# Fitting a minibinder to a strand edge and its greasy surroundings

An exposed β-strand edge poses a double chemical problem. Its backbone offers hydrogen bonds that demand precise alignment, while the side chains around it need a partner of matching shape and polarity. The site considered here, on a mono/diheme cytochrome c family protein from Alphaproteobacteria, combined such an edge with phenylalanines, methionines and a few charged groups.

The target sequence, possibly one domain of the full protein: MHTAMKYAAFVSFLCPLLHSIPSAAADEAVERGKYLATIGGCNDCHTPGYFFGKPDMGRVLGGSDVGFQTPAGTFVGPNLTPDDETGLGKWTNEEIVTAIRTGVKPDGRMLADIMPWRGLSHLTDQDAAAIAAYLKSLPPVKNKVPGPLGAGEKPQFPVLTMVMPQ

The starting design, a 65-residue minibinder: QPIEVRLSGLTDPEAKRNFLKARKVTLEKFGIKLKADGVDEDVDEVNPEVVQKILRWVIIYLQIQ

A model of the two together, with the target as the first chain:
């Protein structure tokens, strides 16, 4: 008699904990996306200070503070935060996933070759969606990065240049 | 002869030194030399996180050649 009532009370107590889990599933997707973005190196080109030993953690993925100069032009990693004007705030999650997996932006233009979408094309649907969820979860940063510049245009911002051996 | 990764157009001397702390010794083993405009002296401290970022950038650059 008492043993059966003890099990029934235990099951009732656990039901409220299960109702908390749907929030945890959304948080798990954001945490998975943060992990993938971190190991994928998104901060290298999209967060200020990463090449200068002093990453700006108040502006995570808010746009780079350095340009990457190549023979094809000079490119600054854009703001990936959900700011409507200067970031990805008006992009849908599906548009973000399409861009990182295929290089195709919502306007139909391609990402620059230095953005490694070819490697990211190997992400699963779930992992690509997790990255989009993480980007949408960031505090918005209002920052429009300079460029891109064509070959031969002189940058008015710091750049990294690769000088190959002769 | 090394591949040179050159930082240009930055005026903050602390940021330039922090970039150069990517440890010449480690990167020189990969045939990579760091330069920053206006800094002629060697920096003897090491920042492994900056080394990692530079190596990743060099790999990306070589893949798009």
């Amino acid at each position: 008699m008492h043993t059966a009532m003890k099990y029934a009370a235990f099951v009732s107590f656990l039901c409220p904990l299960l109702h908390s889990i749907p929030s945890a599933a959304a948080d798990e997707a954001v945490e998975r996306g943060k992990y993938l973005a971190t190991i994928g190196g998104c901060n290298d080109c999209h967060t200020p200070g990463y090449f200068f030993g002093k990453p700006d953690m108040g502006r995570v993925l808010g746009g780079s503070d350095v340009g990457f100069q190549t023979p094809a032009g000079t490119f600054v990693g854009p703001n990936l935060t959900p700011d409507d004007e200067t970031g990805l705030g008006k992009w849908t999650n599906e548009e973000i996933v399409t861009a990182i997996r295929t290089g195709v932006k919502p306007d139909g233009r391609m990402l620059a070759d230095i953005m490694p979408w070819r490697g990211l094309s190997h992400l699963t649907d779930q992992d690509a969606a997790a990255i989009a969820a993480y980007l949408k979860s960031l505090p918005p940063v209002k920052n429009k990065v300079p460029g891109p510049l064509g070959a031969g245009e002189k940058p008015q911002f710091p750049v990294l240049t690769m000088v190959m051996p002769q | 002869q090394p591949i040179e990764v050159r930082l240009s157009g930055l005026t903050d001397p602390e940021a330039k030194r922090n970039f150069l702390k990517a440890r010449k010794v480690t990167l020189e083993k990969f045939g990579i030399k760091l330069k920053a405009d206006g800094v002629d002296e060697d920096v003897d401290e090491v920042n492994p996180e900056v080394v990692q970022k530079i190596l990743r950038w060099v790999i990306i650059y070589l893949q798009i050649q």

All structures and binding outcomes here were computed by a model, and none was measured experimentally.

At the start, the binder's first strand paired with target residues Val159, Thr161 and Val163. Its first helix met target Phe52, and its second helix crossed a surface that included Asp44, Phe51, Ile114 and Met162. Each trial made one swap in the working design, meaning the best design up to that point.

## The paired strand, its loop and the first helix

Trial 1, G9I, put isoleucine in the loop after the binder's strand, where Gly9 had only grazed target Pro158. The swap was predicted to be strongly deleterious, and the binder could no longer be placed reliably on the target. Glycine permits backbone angles that other residues resist, so the loop may have needed that freedom, or simply lacked room for a branched side chain.

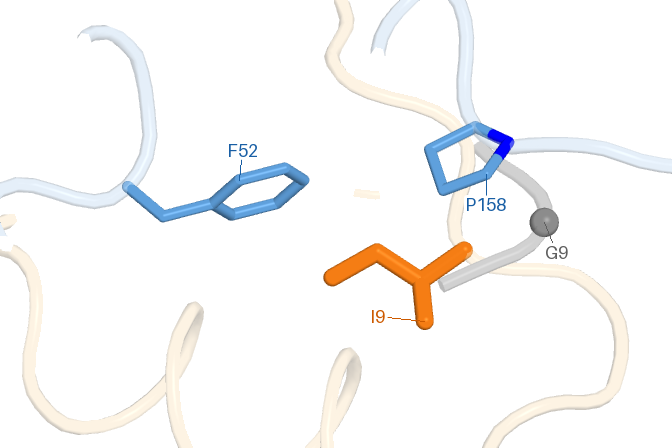
G9I is shown with the old residue in gray, the new side chain in orange, and target Phe52 and Pro158 in blue. These views use one predicted model apiece and draw its polar contacts as dashes; the text follows the consensus of the predictions, so the two can differ.

In trial 2, R23Q removed a positive charge from the binder's first helix, at an arginine with no lasting target contact. The prediction was neutral, and the working design stayed as it was. Glutamine did not engage the target either, suggesting that the charge mattered little.

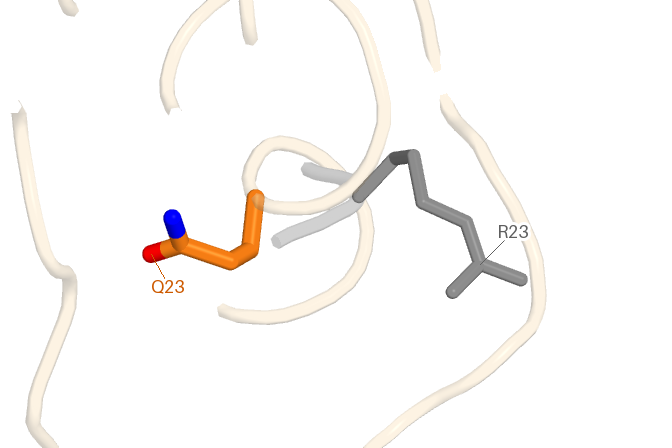
R23Q is shown with no target residue near enough to draw.

Binder Ser8 shared a backbone hydrogen bond with target Val159, and trial 3 lengthened its side chain with S8Q. This was predicted to be deleterious, leaving the binding geometry uncertain. Glutamine has the same backbone groups as serine, so its longer side chain may have been awkward to accommodate at the end of the pairing.

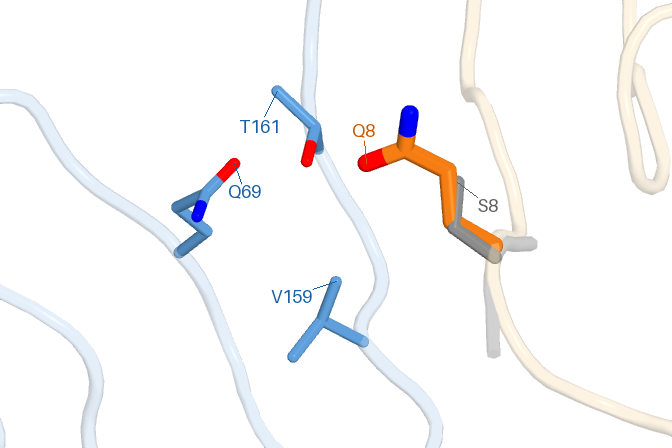
S8Q appears beside target Gln69, Val159 and Thr161.

Trial 4 tested L7H at a binder strand leucine that rested against target Phe52 and Leu160. The predicted effect was strongly deleterious, and no dependable complex emerged. Histidine's flat, polar ring was probably a poor replacement for hydrocarbon between these greasy side chains.

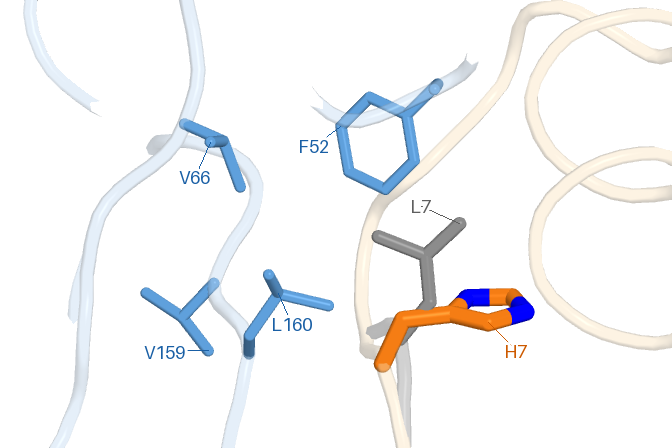
L7H is drawn among target Phe52, Val66, Val159 and Leu160.

With R6D, trial 5 reversed the charge of binder Arg6, whose backbone was hydrogen-bonded to that of target Thr161. It too was predicted to be strongly deleterious, with no trustworthy placement of the binder. Aspartate is a poor strand former and may have unsettled the pairing, although an effect of charge could not be excluded.

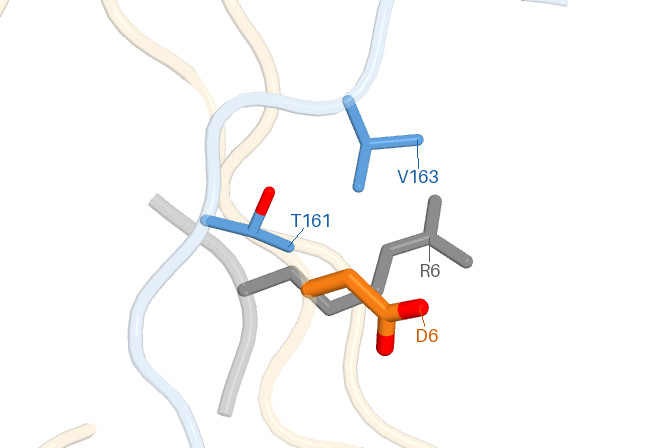
R6D is shown with target Thr161 and Val163.

Trial 6, G9V, returned to the binder glycine that brushed target Pro158. Valine was predicted to be strongly deleterious, and the binder's position again became uncertain. Valine and isoleucine both branch right beside the backbone, so their shared outcome suggested a cramped or conformationally demanding turn.

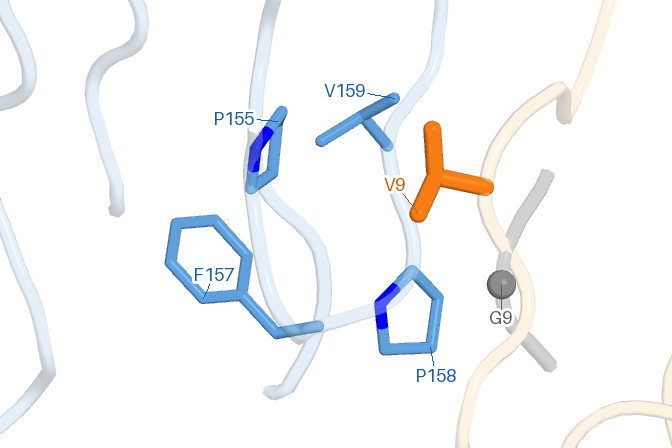
G9V appears with target Pro155, Phe157, Pro158 and Val159.

## The helices around target Asp44, Phe51 and Phe52

On the binder's second helix, Lys53 lay against target Asp44, Tyr50 and Phe51. Trial 7 shortened it with K53S, which was predicted to be beneficial and entered the working design. Ser53 hydrogen-bonded to Asp44 and still touched Phe51, while binder Glu4 gained packing against target Val163.

Lysine beside aspartate might look ideal, but this lysine had formed no salt bridge. A short hydroxyl group probably met the carboxylate more neatly, without the cost of immobilizing a long, flexible chain.

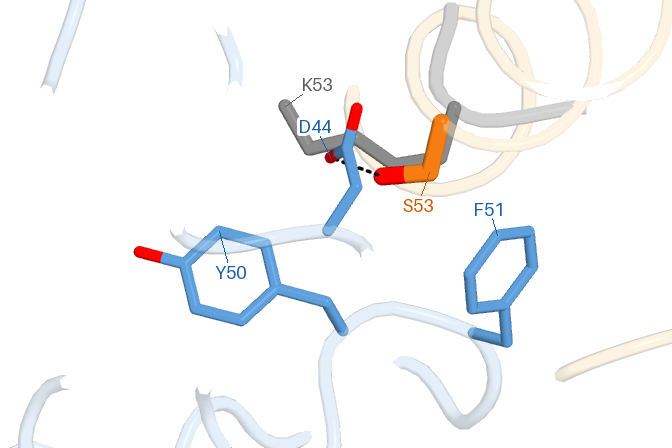
K53S is shown alongside target Asp44, Tyr50 and Phe51.

Trial 8, A22L, enlarged an alanine in the binder's first helix that had no persistent contact with the target. The prediction came out deleterious. Leu22 found no target partner either, binder Gln1 lost contact with target Pro165, and binder Ser53 added packing against target Asp44. These shifts did not clearly explain the result, though leucine may have crowded the binder's own fold.

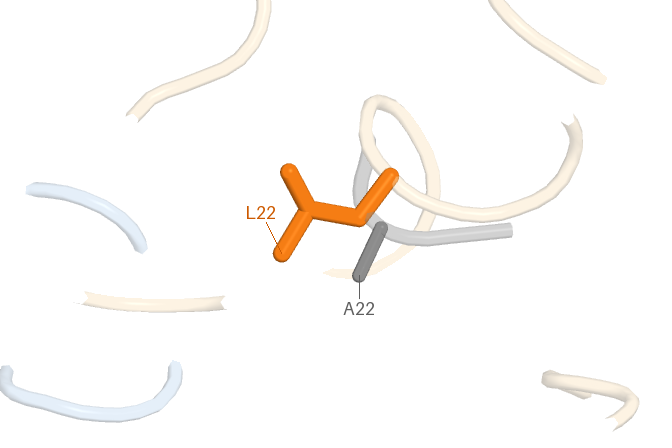
A22L is shown without target residues, as none lay close enough.

Binder Phe19, on the same helix, leaned on target Leu160. Trial 9 made it small and polar with F19N, a swap predicted to be strongly deleterious. Asn19 touched target Phe52 instead, and binder Arg23 gained a hydrogen bond to the backbone of target Phe51. Meanwhile binder Glu14 lost its salt bridge to target Lys54, and Phe52 lost both its packing with binder Ala15 and its backbone hydrogen bond with binder Asn18. The ring of Phe19 had probably helped to position the whole helix.

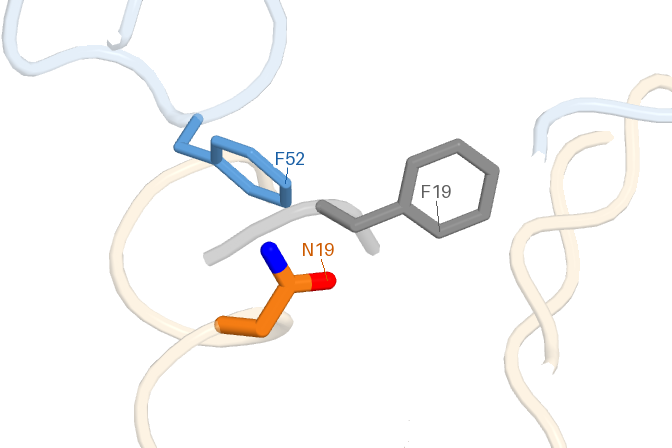
F19N is shown near target Phe52, with the old binder overlaid on the new pose.

## The hydrophobic patch beside the strand

Trial 10 changed the branching of binder Leu7, the neighbor of target Phe52 and Leu160, through L7I. This was predicted to be beneficial, and it joined K53S in the working design. Ile7 kept both partners and also reached target Pro158 and Val159. Elsewhere, binder Asp12 formed a salt bridge with target Lys54 and binder Asn18 met target Gly53, while the second helix rearranged some contacts, with binder Trp57 leaving target Met162.

Isoleucine favors strand geometry and, unlike histidine, preserves the position's hydrocarbon character. Both properties plausibly helped.

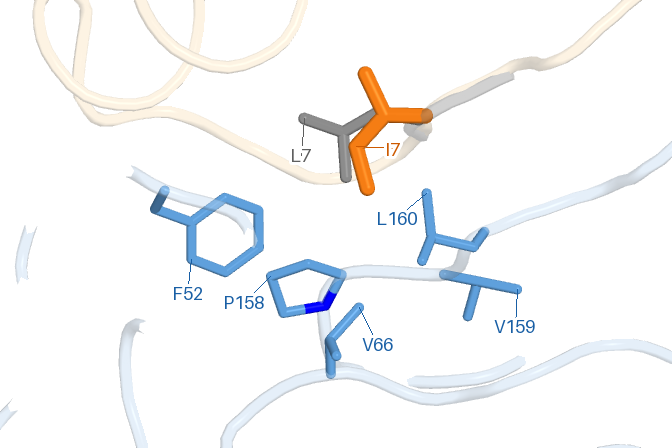
L7I is surrounded by target Phe52, Val66, Pro158, Val159 and Leu160.

In trial 11, W57L replaced the binder tryptophan that spanned target Phe51, Phe68 and Ile114. The swap was predicted to be neutral and was not kept. Leu57 held both phenylalanines, and binder Tyr61 picked up Ile114, although binder Ile7 lost target Pro158 and Val159. Help from the neighboring tyrosine may have offset the smaller side chain.

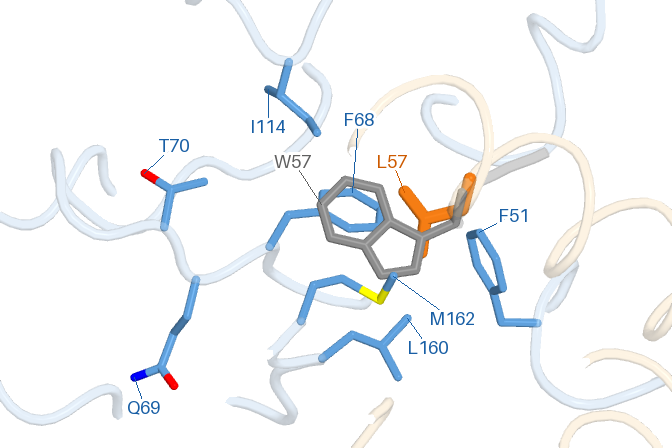
W57L is drawn with target residues including Phe51, Phe68, Ile114 and Met162.

## The binder's N-terminus and first helix

Trial 12, Q1I, altered the binder's first residue, which made only glancing contact with target Pro165. Its predicted effect was neutral, so glutamine stayed. Ile1 settled more fully against the proline, but a contact at a presumably mobile chain end may have been worth little.

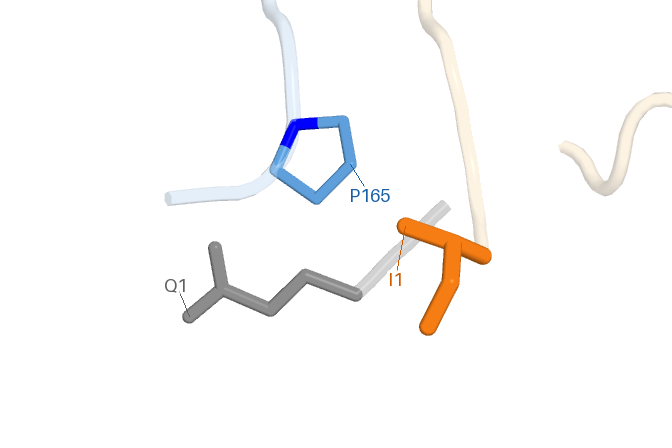
Q1I appears by target Pro165, with the old binder superimposed on the new pose.

Leu27, in the binder's first helix, had no regular partner on the target, and trial 13 gave it a charge with L27K. The swap was predicted to be strongly beneficial and was carried forward. Lys27 made no stable target contact either. Binder Trp57 regained target Met162, while the contacts of binder Asp12 with target Lys54 and binder Asn18 with target Gly53 disappeared.

These changes did not account for so large an effect. Lysine may have suited the binder's own surface or charge balance better, but that remained conjecture.

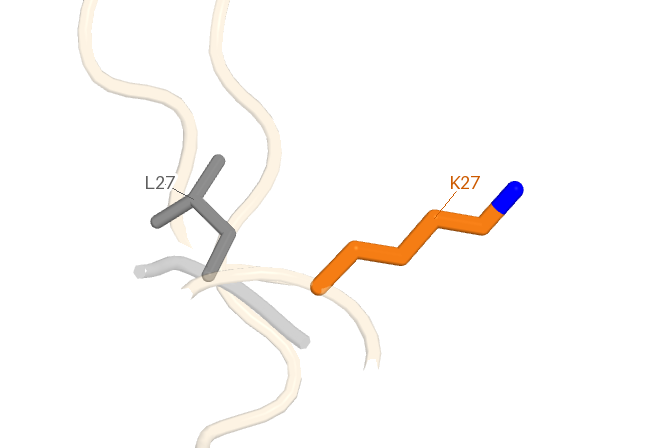
L27K is shown with the old binder laid over the new pose and no target residue within drawing range.

## The second helix across target Phe68 and Asp44

Trial 14 repeated W57L in the updated working design, where the tryptophan touched target Met162 as well as Phe51, Phe68 and Ile114. Once more the prediction was neutral, and tryptophan remained. Leu57 contacted target Phe51, Phe68 and Leu160, while binder Tyr61 again took up Ile114 and also hydrogen-bonded to the backbone of target Gln69. Covering the phenylalanines apparently did not require an indole ring.

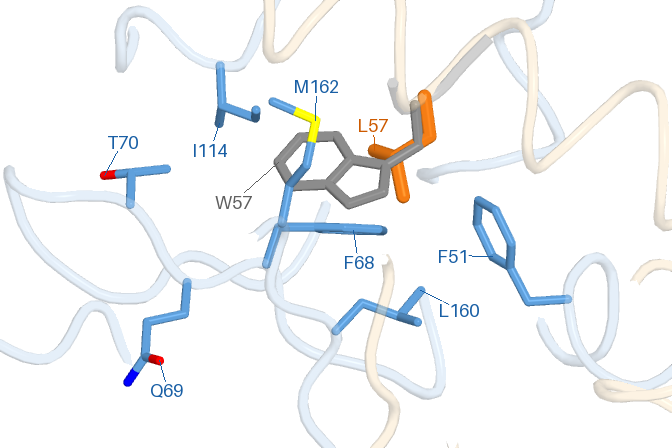
W57L is shown among target residues including Phe51, Phe68, Gln69 and Leu160.

Binder Arg56 formed a salt bridge with target Asp44 before trial 15 introduced R56H. Histidine was predicted to be neutral and was not adopted. It hydrogen-bonded to Asp44 and nestled against both that residue and target Gly41, so one polar interaction seemed able to stand in for another.

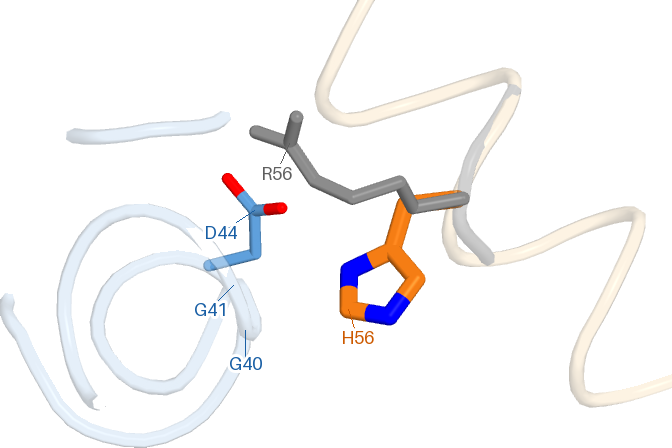
R56H appears next to target Gly40, Gly41 and Asp44.

## The loop and helix beside target Phe52

Trial 16, L10S, shrank a binder loop leucine that touched target Phe52 and Pro158. The predicted outcome was neutral, leaving the working design unchanged. Ser10 kept only the proline contact, and binder Val50 lost target Phe51. Other binder residues around Phe52, including Ile7, may have covered its ring well enough.

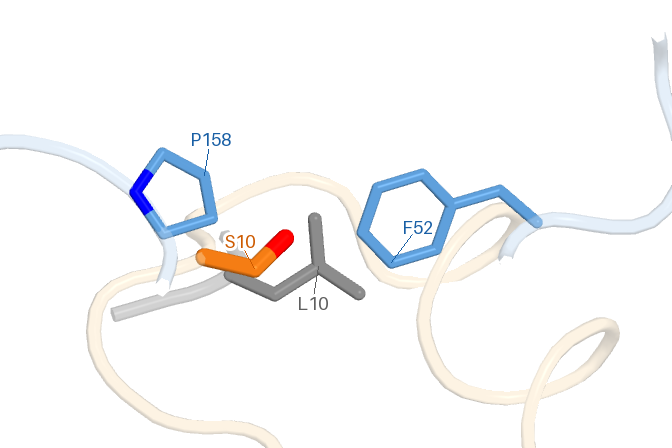
L10S is drawn with target Phe52 and Pro158.

In trial 17, A15G removed the methyl group of binder Ala15, which sat against target Phe52. This swap was also predicted to be neutral and was left out. Gly15 only skimmed the ring, binder Asn18 gained target Gly53, and binder Val50 lost target Phe51. The methyl group seemed to be a minor contributor.

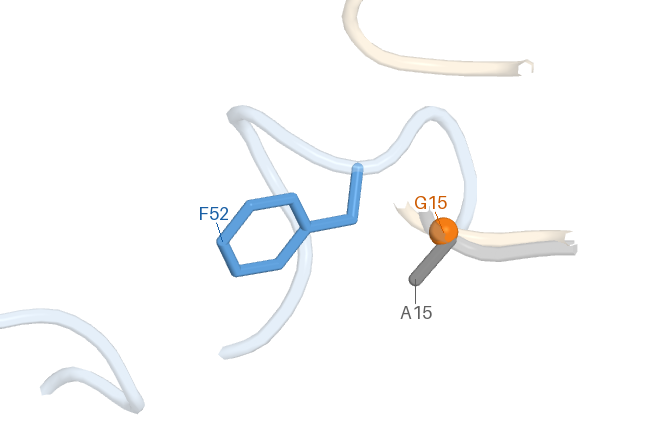
A15G is shown beside target Phe52.

## What this target wants from a binder

The best design overall carried L7I/L27K/K53S, a combination predicted to be strongly beneficial relative to the start.

Its sequence: QPIEVRISGLTDPEAKRNFLKARKVTKEKFGIKLKADGVDEDVDEVNPEVVQSILRWVIIYLQIQ

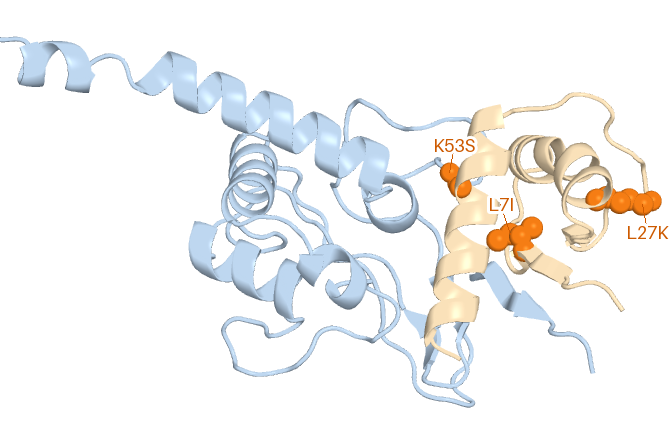
The final complex is shown with the target in pale blue, the binder in pale orange and the side chains that differ from the start as orange spheres.

The predictions favored a binder strand paired through positions 4, 6 and 8 with target Val163, Thr161 and Val159. Side chains mattered even along this backbone pairing: arginine was preferred to aspartate at binder position 6, and serine to glutamine at 8. Position 7 did best with hydrophobic, β-branched isoleucine, while the loop favored glycine at 9.

On the binder's helices, the predictions favored phenylalanine at 19 against target Leu160, and a small hydrogen-bond donor at 53 facing target Asp44. Arginine or histidine at 56 served that same aspartate, and tryptophan or leucine at 57 covered target Phe51 and Phe68. Binder Ile3, Val5, Val58, Tyr61 and Leu62 lined target Met162 and Met164, but their preferences went untested. Away from direct contact, lysine was strongly preferred to leucine at binder position 27.

The choices to avoid in the binder, according to the predictions, were β-branched residues at 9, aspartate at 6, glutamine at 8, added bulk at 22, and polar replacements for the hydrophobic side chains at 7 and 19.